User: How does a small helical binder grip a site where a hydrophobic patch, spread over strands and a helix, is bordered by charged side chains? The target is a DUF3805 domain-containing protein from Chitinophagaceae, and the minibinder has 80 residues.

Target: MRLSFIYLIMAITFISSCQVNTKRFTSNDGWYSLALPVGWSEYDDGDDGTYAFYNATTWTGNLRITTLHWENKANEDATSEFISQEMQENKGASKIRVGAFDGTFYKTEVEEDGVMMPIYYWIFGKDNNMFIGSFTTNKKHEQDKNTLAEVEGIIQSITIN

Starting design: ERRRFKYKDKERRILLRFLRIILRYNSDDSDSEEVEIARAILEILEEAFDNDDEDSFDDDFSFRALFSFLLALLERRRRQ

Here is the predicted structure of the unmutated complex.
């Protein structure tokens, strides 16, 4: 058996093992993409400029990606100022990076029909591109570290095409 | 449908805070009719979503329509 053939087979196997079981989602206008775990599904949330997703195998919360995308770079300082403002005004906010984007991450909550719902926000952007990721969940899944790690993986997969 | 979800209202307030900053960056021409219209729209939206206890505002379509109009208005100014 040729050594180069064995090495090629091992390389193919390694590539397959390193690739998380994901599928690509691309926005309707094609300007950005993200990687969803294969068990996740999109649903129609009803808001323009927002795409919404959930784990259809086992619900853990609702992920919403809201975007603002301008052609004119005149807003680049506004994006940076907004991220700084959100970080200063939200208790426990931290600085994050998503690819080339600076941003902030923080947790808050809202009461819906007497039920307190935790909400996680990833707000990041650069120049003419702003992403607001929100993950709304419940107290059970809030305590599951694997839930947040999975959502963080989706957020970190966001790319501009 | 006439439901208003507070988690969506929270996100809408985040969007409005961003638009307030964008409006400020575009307000060096305060006599512009477009900027005055944008400011008026933003004030209406801010008032509509400022109170967590508002039960009567139930038209997600109104928010989306006004928000999209505001973005389009500000984008057309083509700031250099």
């Amino acid at each position: 058996m040729r050594l180069s053939f064995i090495y090629l087979i091992m390389a193919i196997t390694f590539i397959s093992s390193c690739q998380v079981n994901t599928k690509r989602f691309t926005s309707n206008d094609g300007w950005y993409s993200l990687a969803l775990p294969v068990g996740w599904s999109e649903y129609d949330d009803g808001d323009d400029g927002t795409y919404a997703f959930y784990n259809a195998t086992t619900w853990t919360g609702n992920l919403r990606i809201t975007t603002l995308h301008w052609e004119n770079k005149a807003n680049e300082d506004a994006t940076s100022e907004f991220i700084s403002q959100e970080m200063q005004e939200n208790k426990g906010a931290s600085k994050i990076r998503v690819g080339a984007f600076d941003g902030t991450f923080y947790k808050t909550e809202v009461e819906e029909d007497g039920v307190m719902m935790p909400i996680y926000y990833w707000i990041f952007g650069k120049d003419n591109n702003m992403f607001i990721g929100s993950f709304t969940t419940n107290k059970k899944h809030e305590q599951d570290k694997n839930t947040l790690a999975e959502v963080e993986g989706i957020i970190q997969s966001i790319t501009i095409n | 449908e006439r439901r208003r979800f507070k988690y969506k209202d929270k996100e809408r307030r985040i969007l409005l805070r961003f638009l307030r900053i964008i409006l400020r960056y575009n307000s060096d021409d305060s006599d512009s009719e477009e900027v005055e219209i944008a400011r008026a729209i933003l004030e209406i939206l801010e008032e509509a979503f400022d109170n967590d206890d508002e039960d009567s505002f139930d038209d997600d379509f109104s928010f989306r329509a006004l928000f999209s109009f505001l973005l389009a208005l500000l984008e057309r100014r083509r700031r250099q």

Expert: It has to bury nonpolar surface without stranding charges. This binder approaches with its first and third helices. Every structure and binding effect discussed here is computed, not measured.

User: Binder Arg17, in helix 1, forms a salt bridge with target Glu86. What does R17K do?

Expert: It ranks about the same. Lysine keeps the bridge and also reaches target Glu89, so the two cations seem interchangeable here. The starting sequence remains the working design.

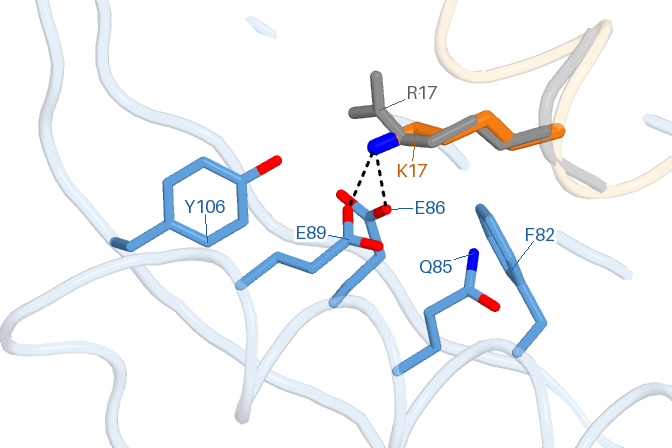
R17K near target Glu86 and Glu89, with the old side chain gray, the new one orange and target residues blue. The close-ups each come from a single predicted structure, whose polar contacts are dashed; the text goes by what most predictions agree on, which may be fewer bonds.

User: What about R17M+I21A+I22M? Besides Arg17's bridge, binder Ile21 rests against target Ala78, Glu81 and Phe82, and Ile22 against Trp70.

Expert: Predicted binding is weaker, so these are dropped. Met17 meets target Phe82, Ala21 only grazes Ala78, and Met22 shifts to Ala74. Lost hydrophobic contact is a plausible cause, though no single mutation can be blamed.

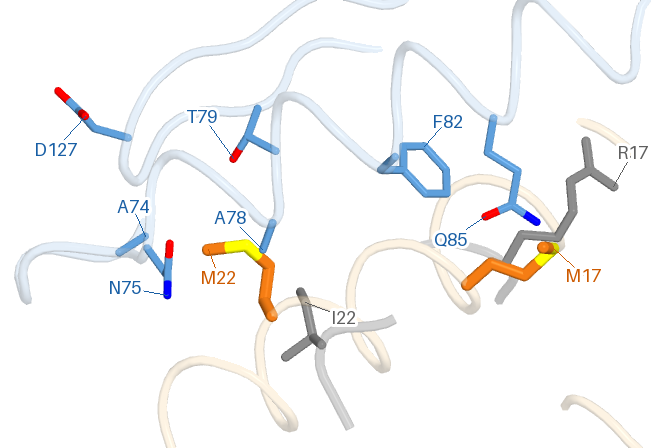
I22M and R17M near target Ala74 and Phe82.

User: And Y7W+I14E+Y25N? Binder Tyr7 lies against target Arg64, Ile14 sits among Phe82, Tyr121, Ile123 and Ile132, and Tyr25 touches Asp77 and Ala78 while hydrogen bonding to Glu81.

Expert: This design ranks far worse and is discarded. Trp7 still meets target Arg64, but Asn25 hardly reaches the target, and Glu14 loses the hydrophobic contacts and lies near negative Glu86. That misplaced charge is the likeliest culprit, although it is not isolated.

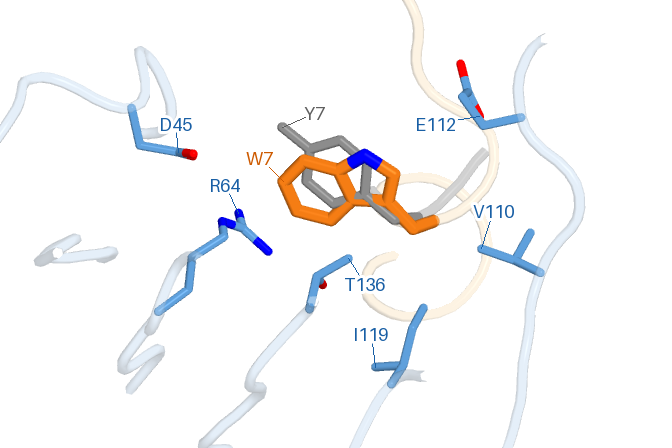
Y7W beside target Arg64, Glu112 and Thr136.

User: Binder Phe5 only brushes target Glu112. Does F5N matter?

Expert: It is predicted to be harmless, with no gain to carry forward. Asparagine is just as loosely engaged, suggesting the ring adds little to the interface.

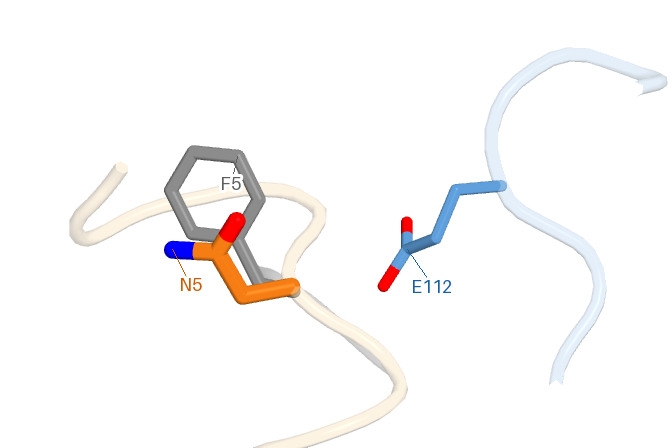
F5N near target Glu112.

User: What of R77Q, in helix 3, where the binder's arginine has no lasting target contact?

Expert: Predicted binding is essentially unchanged. Glutamine finds no partner either, and the working design keeps arginine.

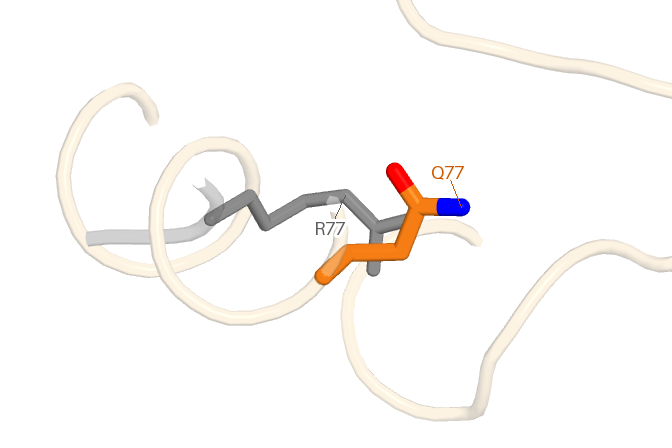
R77Q, with no target residue close enough to draw.

User: How does R17Y fare, replacing the partner of target Glu86?

Expert: It is less likely to bind, by the model, and is set aside. Tyrosine gives up the bridge, contacts target Phe82 and hydrogen bonds to Gln85, while binder Ile14 loses touch with target Ile123. The bulky ring may fit awkwardly, but the contacts don't settle the cause.

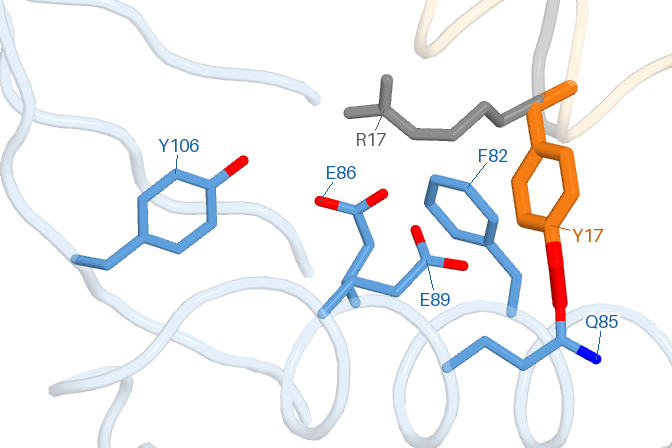
R17Y near target Phe82, Gln85 and Glu86.

User: Consider E11N+F18L+R24E. Binder Glu11 pairs with target Arg64 and hydrogen bonds to Thr66. Phe18 touches Leu68, Trp70, Thr79, Phe82 and Met130, and Arg24 pairs with Glu81.

Expert: Together they rank about level with the working design, which stays. Both salt bridges go, and Leu18 keeps only target Leu68, Phe82 and Met130. Asn11, however, hydrogen bonds to target Tyr121 and Ser134, which may offset the losses.

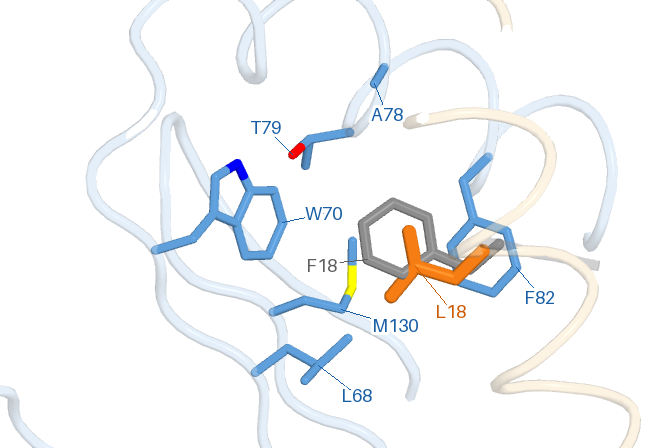
F18L among target Leu68, Trp70, Phe82 and Met130.

User: Binder Lys10 leans on target Thr108. What happens with K10M?

Expert: No real change in affinity is expected, so lysine stays. Methionine contacts target Val110 instead, suggesting that a long carbon chain serves here with or without a charge.

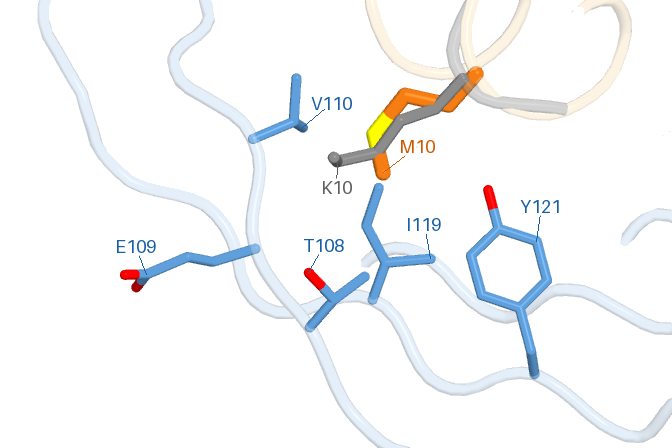
K10M near target Thr108 and Val110.

User: And E11D+R17I+R78L? Binder Glu11 engages target Arg64 and Thr66, Arg17 pairs with Glu86, and Arg78 grazes Asn72.

Expert: Predicted binding is stronger, and this becomes the working design. The shorter Asp11 keeps the bridge to target Arg64 and hydrogen bonds to Tyr121 and Ser134, combining what glutamate and asparagine offered separately. Ile17 settles against target Phe82, and Leu78 against Trp70. Covering those rings may help, but the credit belongs to the set. The Glu86 bridge is evidently dispensable in this combination.

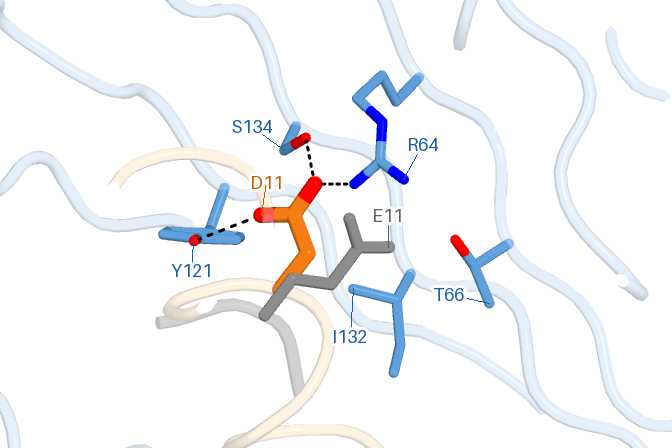
E11D among target Arg64, Tyr121 and Ser134.

User: Binder Lys8 forms a salt bridge and a backbone hydrogen bond with target Asp45, and touches target Arg64. What does K8R change?

Expert: The ranking hardly moves, and lysine is retained. Arginine bridges to target Asp45 and Asp47, but loses the backbone bond and brings its charge near target Arg64. These effects may cancel.

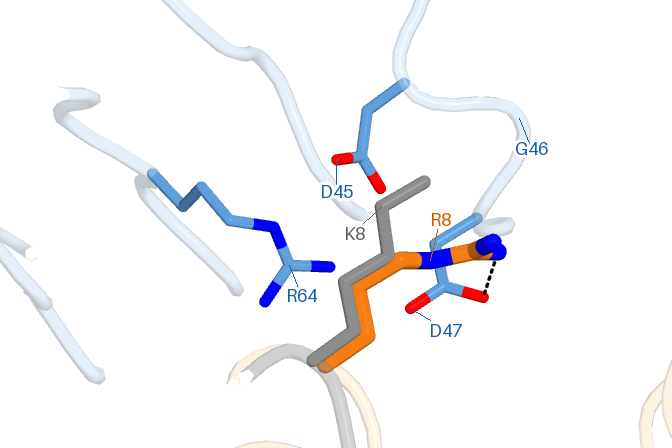
K8R near target Asp45, Asp47 and Arg64.

User: What about K10Q+L15R+L19F? Binder Lys10 now touches target Thr108 and Tyr121, Leu15 touches Leu68 and Ile132, and Leu19 touches Leu68 and Trp70.

Expert: The combination is predicted to be very harmful and is rejected. The model cannot place this binder reliably, so new contacts are unknown. Arg15 would push a charge into a hydrophobic patch and Phe19 might crowd target Trp70, but both explanations are inferences.

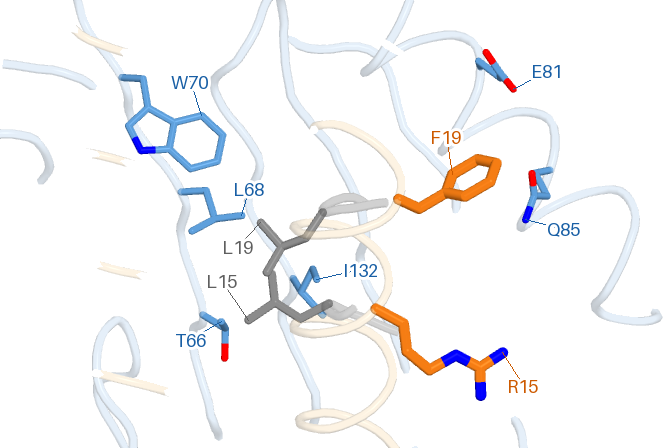
L19F and L15R, laid onto the earlier design's pose, near target Leu68, Trp70 and Ile132.

User: And Y25Q+E54V+R79D? Binder Tyr25 lies along target Asp77, Ala78 and Glu81, Glu54 sits in a loop without steady target contact, and Arg79 touches Asn72.

Expert: These are predicted to be harmless overall and are not adopted. Gln25 still touches target Asp77 and Ala78, hydrogen bonding to Glu81 and the Ala78 backbone, so it seems able to stand in for tyrosine. Val54 stays unengaged, and Asp79 only skims target Glu71 and Asn72.

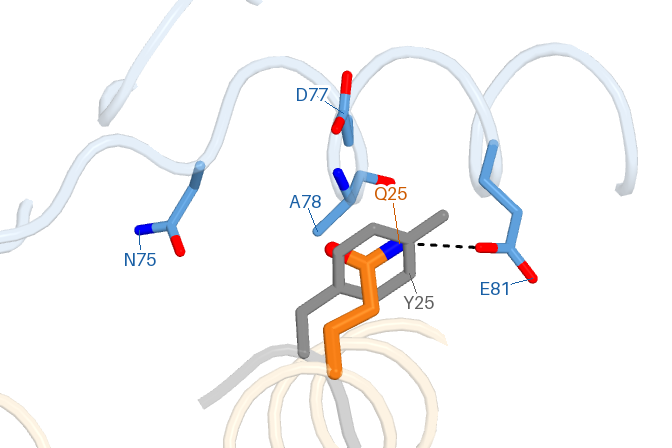
Y25Q beside target Asp77, Ala78 and Glu81.

User: Binder Asn26 has fleeting contact with target Lys73 and Asn75. How does N26Y compare?

Expert: It is about as likely to bind, by the model, so asparagine remains. The ring merely brushes target Ala74 and Asn75, probably too peripheral to matter.

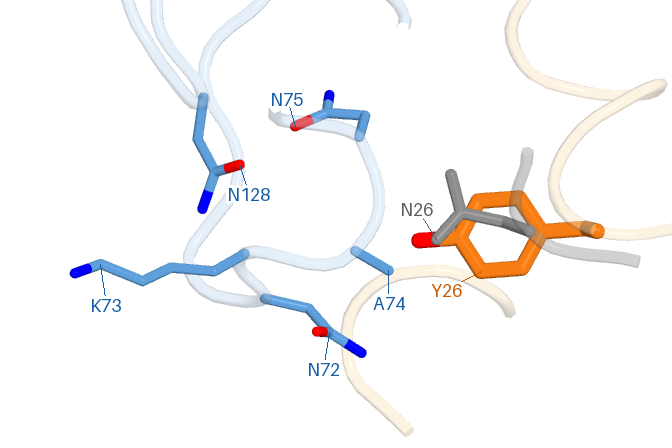
N26Y near target Lys73, Ala74 and Asn75.

User: What does L71F do, where the binder's leucine lightly touches target Asp48 and Leu68?

Expert: Predicted binding holds steady, and the working design is unchanged. Phenylalanine sits more firmly against target Leu68, but binder Glu75 loses contact with target Trp70, perhaps an even trade.

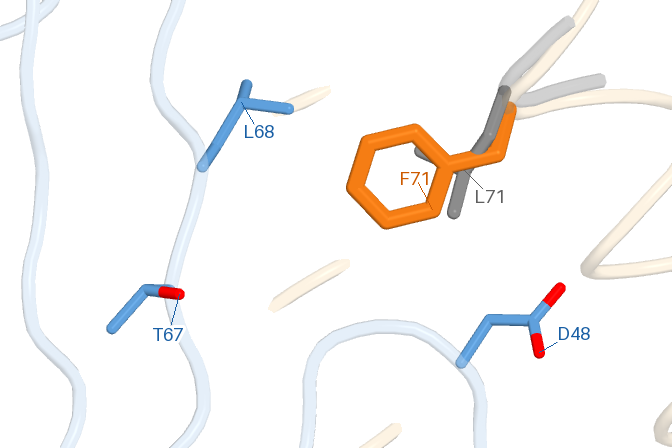
L71F near target Asp48 and Leu68.

User: And Y7Q? Binder Tyr7 now hydrogen bonds to target Asn62, lies against Arg64 and Thr136, and has a backbone hydrogen bond with Glu112.

Expert: It is expected to enhance affinity and is carried forward. Glutamine keeps the contacts with target Arg64, Thr136 and Glu112, adds Ile119, and hydrogen bonds to the backbones of Asn62 and Ser134 and to the Ser134 side chain. A slim amide that both donates and accepts hydrogen bonds probably suits these strands better than a ring.

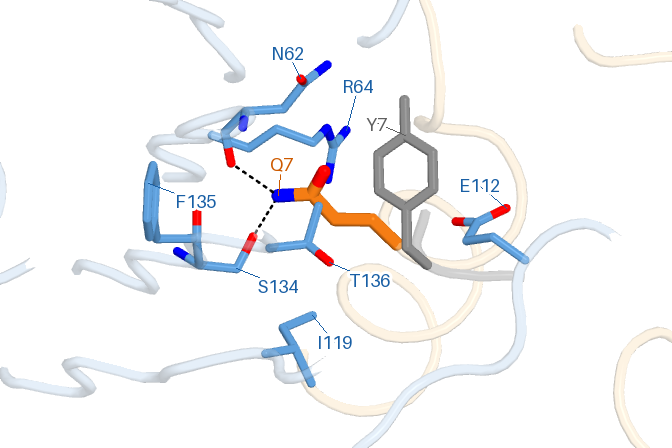
Y7Q among target Asn62, Arg64, Ser134 and Thr136.

User: Which design comes out best overall?

Expert: The one carrying Y7Q+E11D+R17I+R78L, which ranks better than the start and has a confidently predicted interface.

Final design: ERRRFKQKDKDRRILLIFLRIILRYNSDDSDSEEVEIARAILEILEEAFDNDDEDSFDDDFSFRALFSFLLALLERRLRQ

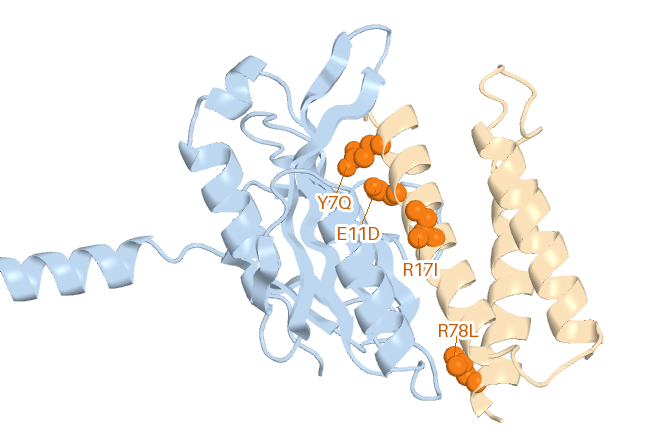
The final complex, with the target pale blue, the binder pale orange and changed side chains as orange spheres.

User: What does this target want from a binder?

Expert: The predictions favor a hydrophobic stripe on helix 1. Binder Ile14, Leu15, Ile17, Phe18, Leu19 and Ile21 cover target Leu68, Trp70, Phe82, Met130 and Ile132, while Leu71, Leu74 and Leu78 from helix 3 close around Trp70.

Beside that stripe, they favor compact polar side chains: binder Gln7 for the backbone of target Asn62 and Ser134, and Asp11 for target Arg64, Tyr121 and Ser134. Only the glutamine's benefit is isolated. A cation at binder position 8 complements target Asp45 and Asp47, and tyrosine or glutamine at 25 reaches target Glu81.

They disfavor tyrosine at binder position 17 and, judging from combined mutations, charges at 14 or 15 and alanine at 21. Extra salt bridges at the rim and changes at loosely engaged positions such as 5, 26 and 77 bring no predicted gain.